A lone tryptophan sits on a strand of small ribosomal subunit protein uS11 from Cereibacter sphaeroides, the target of this 94-residue minibinder. All structures and changes in binding described here come from computation, and none has been measured.

Target sequence: MARDKTRMKRKERKNIAAGVAHVNSSFNNTKILISDVQGNAISWSSAGTMGFKGSRKSTPYAAQMAAEDAAKKAQDHGMKTIEVEVQGPGSGRESALRALAAAGLNITSIRDVTPMAHNGCRPPKRRRV

Starting binder: EEYYSPDGDYKLSPAFIEGKNKKGEEVPFLILIFYDKKGKNHLRLYVNGNTEPLKDFTFPTPKKITKKELEKEFEKMFKKVKKEIKKEIKKVLQ

Predicted complex (target, then binder):
Amino acid sequence: MARDKTRMKRKERKNIAAGVAHVNSSFNNTKILISDVQGNAISWSSAGTMGFKGSRKSTPYAAQMAAEDAAKKAQDHGMKTIEVEVQGPGSGRESALRALAAAGLNITSIRDVTPMAHNGCRPPKRRRV
Amino acid sequence: EEYYSPDGDYKLSPAFIEGKNKKGEEVPFLILIFYDKKGKNHLRLYVNGNTEPLKDFTFPTPKKITKKELEKEFEKMFKKVKKEIKKEIKKVLQ
């Protein structure tokens, strides 16, 4: 369905122009979450959800496909601008970042964040430019 | 209103989990923990790329003055919710 409306049909629909992209790139997989600034998931994809398996999940191509999918879905919700938080040493992080930009999302900042411990939540840390 | 910054200081800690259903197919789950405008913590469980949560657990923010104490209280609350998360995951994988 083509979406060209500036307003959602019911006013309660989300129009989310800005958000945060979380790029988690491990040696085995690249996972993308795009959220709003409140932390609600807008779209998420991974090499696995794109159908890649085994060693193919760790490739730059798989990361590109996952990032493109997540970005397209976020754009369907009106997203224009993202901040990116990158985590992990995997080879797909550059490809994922490039794919997010190529999809047309305006990247305002990129942060390499401390890996999350098993806790899953941390106090805010100092921002970096 | 200090827990949200216009500059995006709020931290989101996604956890990606994969399970296998009865057909042996991988089923992706996403767990998000975030802090809402009212100071409540949310733990949301998502499945299969859906953006509506399968479950949304909420709990109040602990009042702590040290990083260590805050982490410990979050671990307690997460442990309580972890059992419910496992139940919801098992339902999906059946």

The starting binder has no reliably modelled position on the target. It serves as the current lead until a variant improves on it, and each variant is built from and compared with the lead at that point. All mutations are in the binder.

Leu12Trp in the first strand and Phe29Gln in the second are together expected to hurt binding. Neither the lead nor the variant docks convincingly, so contacts cannot explain the loss, and neither mutation can be singled out.

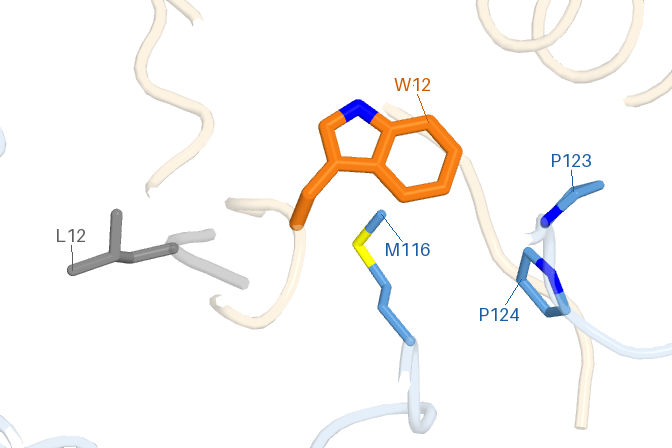
Leu12Trp near target Met116, Pro123 and Pro124, with the old binder overlaid on the new pose, the old side chain gray, the new one orange and target residues blue. Throughout, dashed lines are the polar contacts of just the one model drawn; the text goes by what most predictions agree on, which may be fewer bonds.

Pairing Leu30Gln in the second strand with Gly49Asp in a loop is also expected to hurt. Both mutations add polarity, but the binder's placement stays too uncertain to say what either side chain meets.

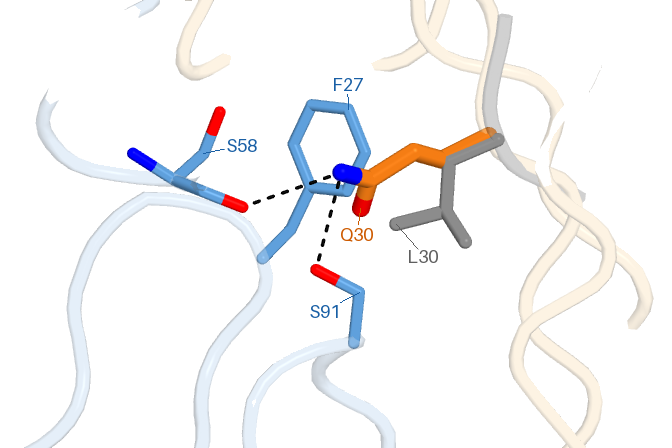
Leu30Gln near target Phe27, Ser58 and Ser91, with the old binder overlaid on the new pose.

Little change is expected from Leu30Tyr with Phe34Ser. The second strand gains an aromatic ring at one position and loses one at another, and still no dependable interface emerges.

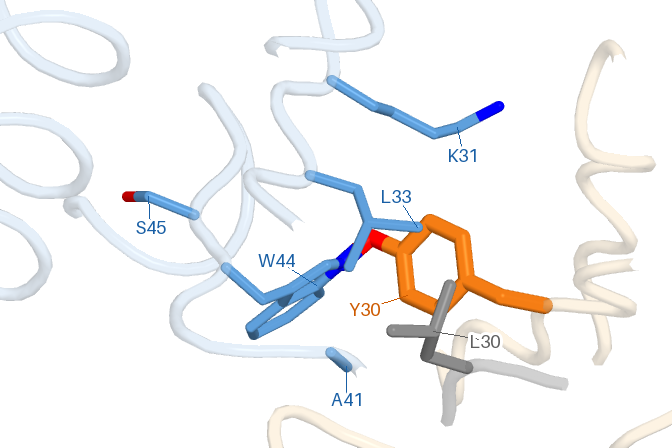
Leu30Tyr with target Lys31, Leu33, Ala41, Trp44 and Ser45.

Lys86Glu, a charge reversal in the binder's helix, is expected to leave binding about the same. The glutamate finds no consistent partner on the target, and the starting design remains the lead.

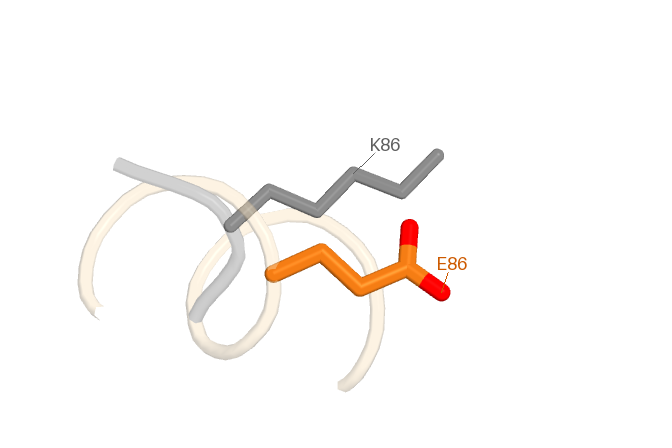
Lys86Glu, with the old binder overlaid on the new pose and no target residue near enough to draw.

Combining the loop mutation Asp9Tyr with Leu30Phe is expected to be neutral. The added rings leave the docking unresolved, so there are no trustworthy contacts to interpret.

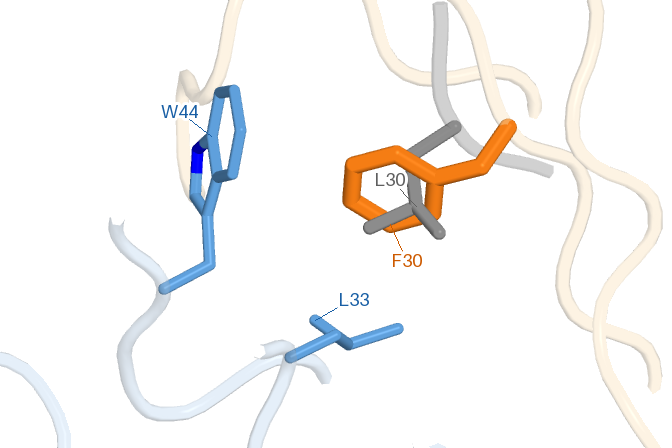
Leu30Phe near target Leu33 and Trp44, with the old binder overlaid on the new pose.

Thr51Asp is expected to hurt. It puts a negative charge in place of a small, neutral loop residue, but with no reliable placement before or after, the structural cause is unknown.

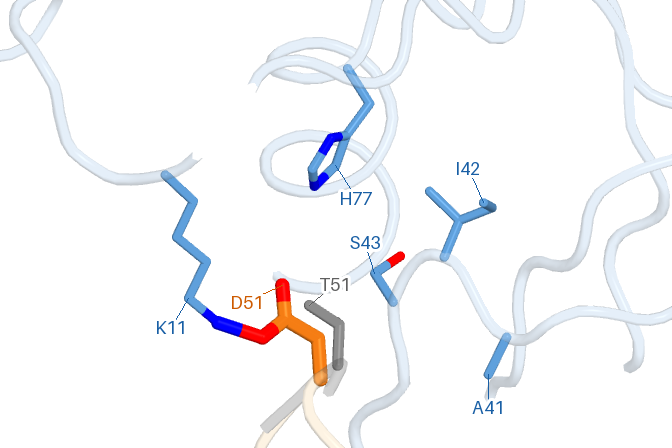
Thr51Asp with target Ala41, Ile42 and Ser43 among its neighbours.

Gly49Gln is expected to help, and this variant becomes the current lead. The binder now has a defined position, in which its Gln49 hydrogen bonds to the backbone of target Trp44 and to target Asp69 while resting against target Thr49. Glycine has no side chain to offer, whereas glutamine's amide can both donate and accept hydrogen bonds, which plausibly anchors this loop to the target's strand.

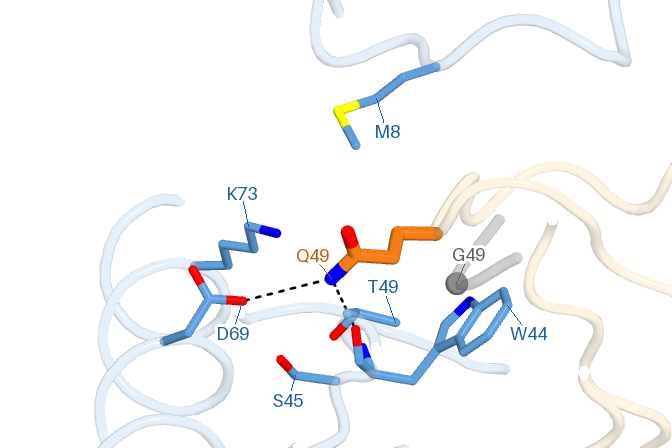
Gly49Gln among target residues including Trp44, Ser45, Thr49 and Asp69.

On this new lead, Lys86Glu is expected to make little difference. Lys86 has no lasting target contact, while Glu86 forms a salt bridge with target Arg127. The binder also moves, bringing its Glu1 against target Pro123 and Pro124 but taking its Leu32 off target Leu33. These gains and losses may cancel, and the mutation is not kept.

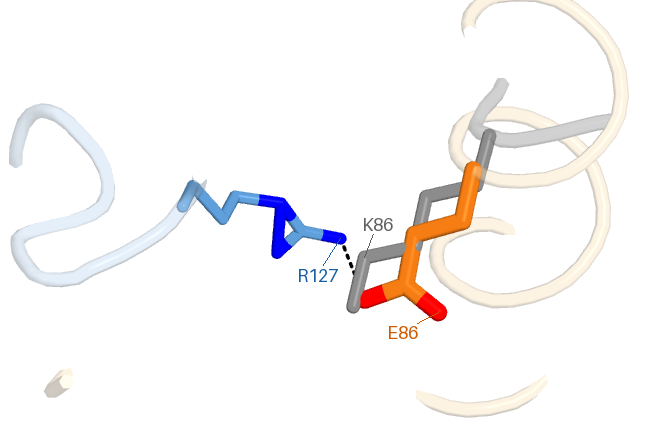
Lys86Glu beside target Arg127.

Phe34Gln, in the second strand, is expected neither to help nor to hurt. The phenylalanine only grazes target Gln38 and Gly39, whereas the glutamine lies against both and hydrogen bonds to the Gln38 backbone. An amide suits such a loop, but the binder shifts and its Arg44 loses a hydrogen bond to target Asn40, possibly offsetting the benefit.

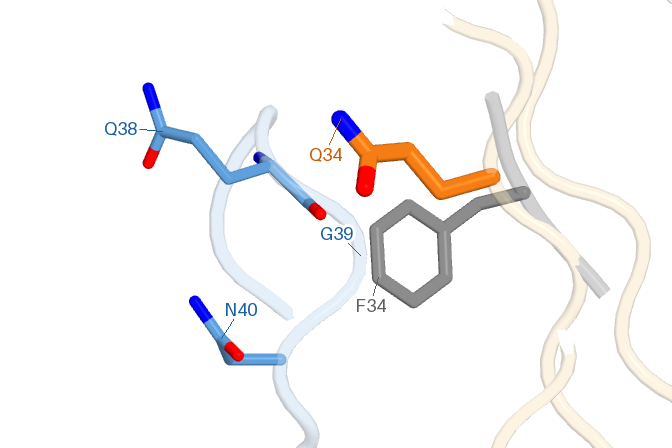
Phe34Gln with target Gln38, Gly39 and Asn40.

Binding is expected to hold steady with Lys11Tyr in the first strand. The lysine has mixed surroundings, forming a salt bridge with target Glu85 and touching Val113 while lying near the like-charged Arg111. In a shifted pose, the tyrosine instead hydrogen bonds to the backbone of target Arg122. Removing an attraction along with a repulsion may be an even trade.

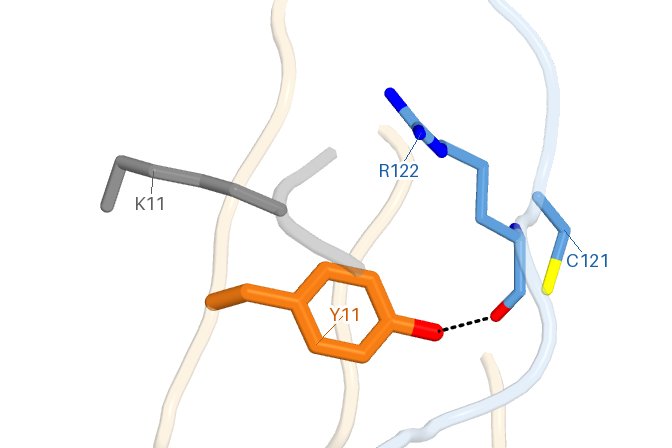
Lys11Tyr near target Cys121 and Arg122, with the old binder overlaid on the new pose.

Lys11Tyr together with Ala15Leu, on the same strand, is expected to help, and both are carried forward. Tyr11 gives up the lysine's contacts to lie against target Met116 and hydrogen bond to its backbone. As the binder resettles, its Tyr10, Phe34 and Arg44 gain contacts along the target loop from Val37 to Gly39. Since Lys11Tyr alone is neutral, Ala15Leu appears to matter, by itself or in combination. Neither Ala15 nor Leu15 consistently touches the target, so its influence may be indirect.

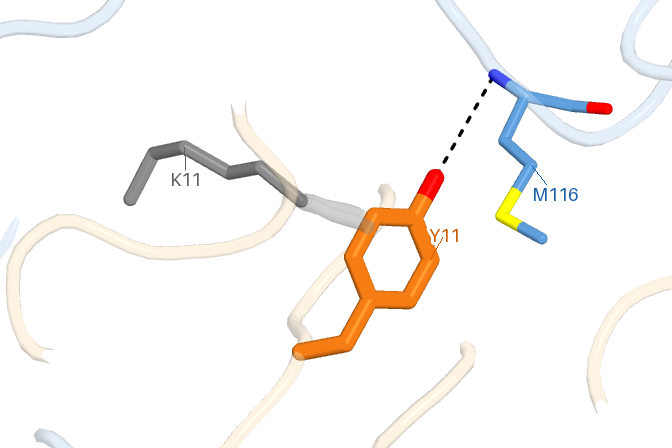
Lys11Tyr beside target Met116, with the old binder overlaid on the new pose.

No real change is expected from Leu32Tyr in the second strand. The leucine touches target Leu33; the tyrosine keeps that contact, reaches target Gly39 and hydrogen bonds to target His22 and Ser35. However, the pose adjusts, and binder Tyr10, Tyr11 and Leu12 each lose some packing. The larger side chain seems to gain its contacts at the expense of others, and leucine stays.

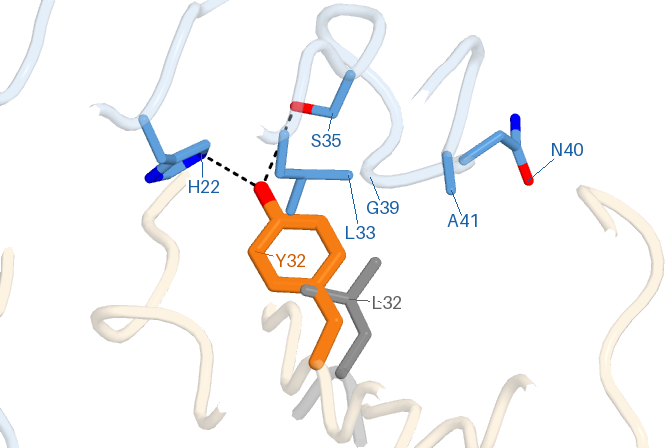
Leu32Tyr among target residues including His22, Leu33, Ser35 and Gly39.

Thr51Phe with the helix mutation Phe78Ile is expected to hurt badly. In the lead, Thr51 nestles against target Ala41 and Ile42, and Phe78 just brushes target Ala117. The variant can no longer be placed reliably. A ring at position 51 may crowd the target, or losing Phe78 may disturb the binder's own packing, but the two effects cannot be separated.

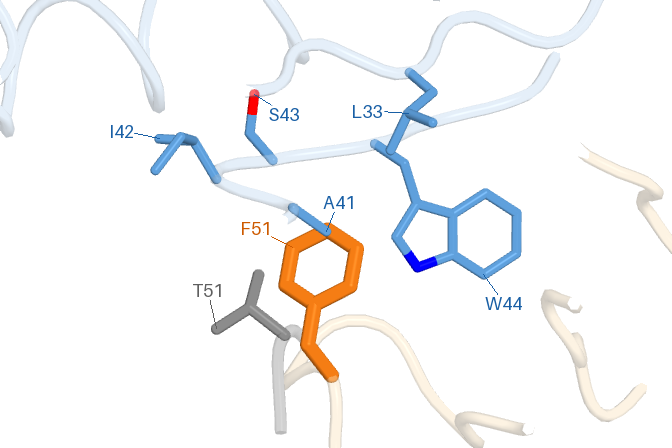
Thr51Phe with target Leu33 and the stretch from Ala41 to Trp44.

Leu70Phe, also in the helix, is expected to hurt. The leucine lightly touches target Met116, whereas the phenylalanine lies against target Arg126. Binder Glu2 picks up contacts with the target's C-terminal tail, while binder Tyr11 and Phe34 lose packing and Gln49 loses its hydrogen bond to target Asp69. Contacts with a probably flexible tail may be a poor substitute.

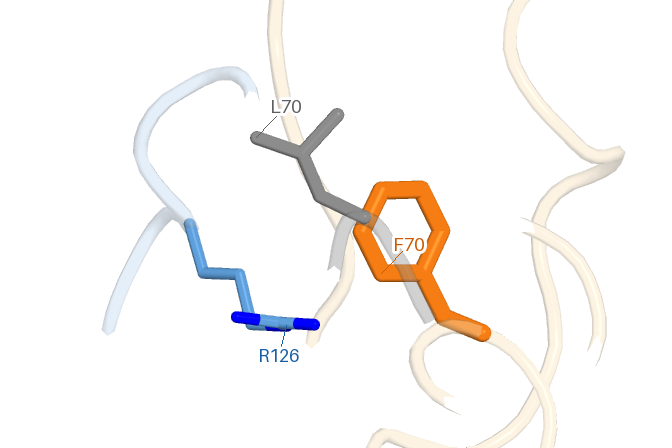
Leu70Phe beside target Arg126, with the old binder overlaid on the new pose.

Lys86Glu, now on the lead carrying Tyr11, Leu15 and Gln49, is expected to help and is kept. Neither side chain at position 86 holds a target contact, so direct interactions do not explain the gain. In the adjusted pose, binder Leu15 meets target His118 and binder Gln49 leans on target Trp44, though its bond to Asp69 is among the contacts lost. Reducing positive charge may suit this basic target, but the same mutation is neutral on earlier leads, so any such benefit depends on the rest of the binder.

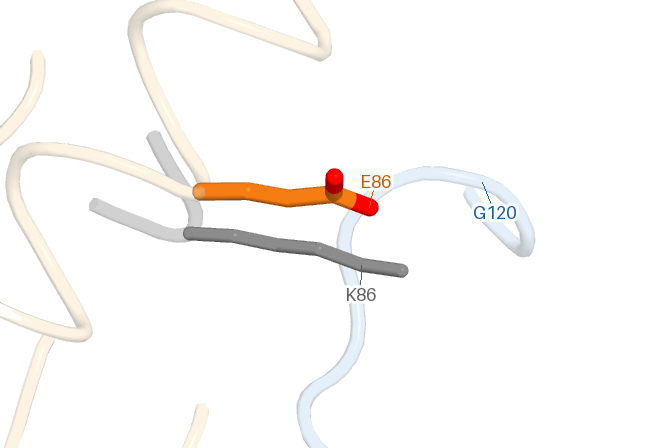
Lys86Glu with target Gly120.

Thr51Val is expected to have little effect, and the lead stands. Valine, close to threonine in shape, keeps the packing against target Ala41 and Ile42, and its backbone hydrogen bonds to target Lys14 as the pose shifts. Given the poorer variants carrying aspartate or phenylalanine here, a small, uncharged side chain may matter more than the hydroxyl.

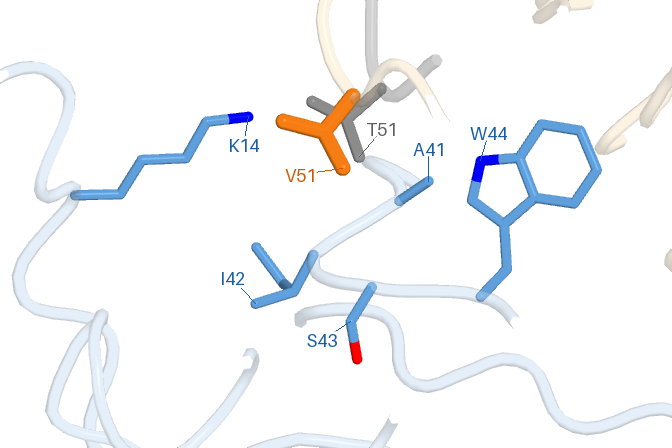
Thr51Val with target Lys14 and the stretch from Ala41 to Trp44.

Ile33Phe in the second strand and Asn50Ser in a loop are jointly expected to hurt. Phe33 keeps the isoleucine's contact with target His118 and adds Met116, while Ser50 preserves the asparagine's backbone hydrogen bond to target Trp44. The cost may lie elsewhere, as binder Leu12, Leu32 and Phe34 slip off target Val20, Gly39 and Val37, respectively. Neither mutation can be blamed alone.

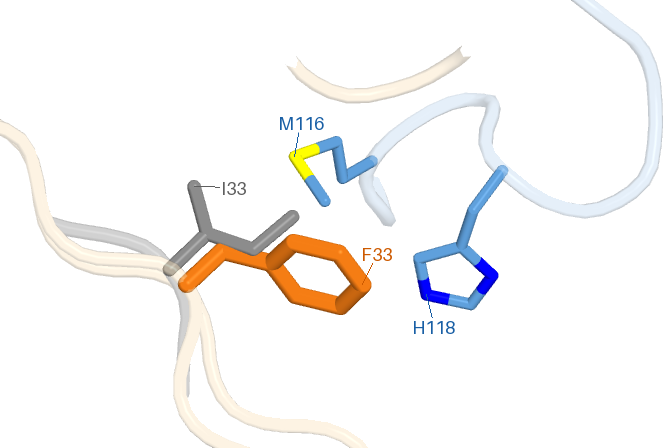
Ile33Phe with target Met116 and His118.

The best design overall carries Lys11Tyr, Ala15Leu, Gly49Gln and Lys86Glu. It is predicted to bind far better than the starting design, although confidence in its modelled interface is only moderate.

Final binder: EEYYSPDGDYYLSPLFIEGKNKKGEEVPFLILIFYDKKGKNHLRLYVNQNTEPLKDFTFPTPKKITKKELEKEFEKMFKKVKKEIEKEIKKVLQ

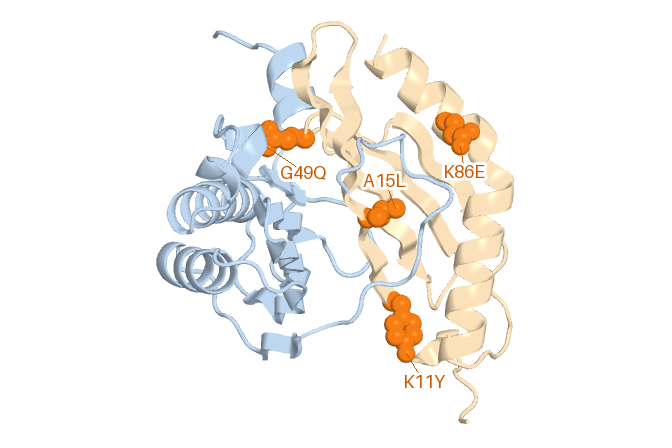
The whole final complex, with the target pale blue, the binder pale orange and the side chains that differ from the start as orange spheres.

The predictions favor a binder that covers target Trp44 and Leu33 with hydrophobic side chains, here Phe16, Pro28, Leu30, Leu32 and Tyr46, and borders that patch with hydrogen bonds. Glutamine at binder position 49, reaching the Trp44 backbone, is the best-supported single choice. Beside it, position 50 bonds through its backbone, and position 51 suits a small branched residue such as threonine or valine. Binder Tyr10, Phe34 and Arg44 hold the target loop from Val37 to Asn40, with glutamine tolerated at position 34 and tyrosine at 32.

A second, largely nonpolar patch sets binder Leu15, Ile33, Leu70, Phe74 and Phe78 against target Met116 and His118. The models favor Tyr11 and Leu15 as a pair, and Glu86 once they and Gln49 are present, although neither Tyr11 nor Glu86 is a steady part of the final interface. They argue against aspartate at 51, phenylalanine at 70, and the pairs Thr51Phe with Phe78Ile and Ile33Phe with Asn50Ser. Extra contacts with the target's arginine-rich tail bring no predicted gain in these variants, where they come with losses at the main site.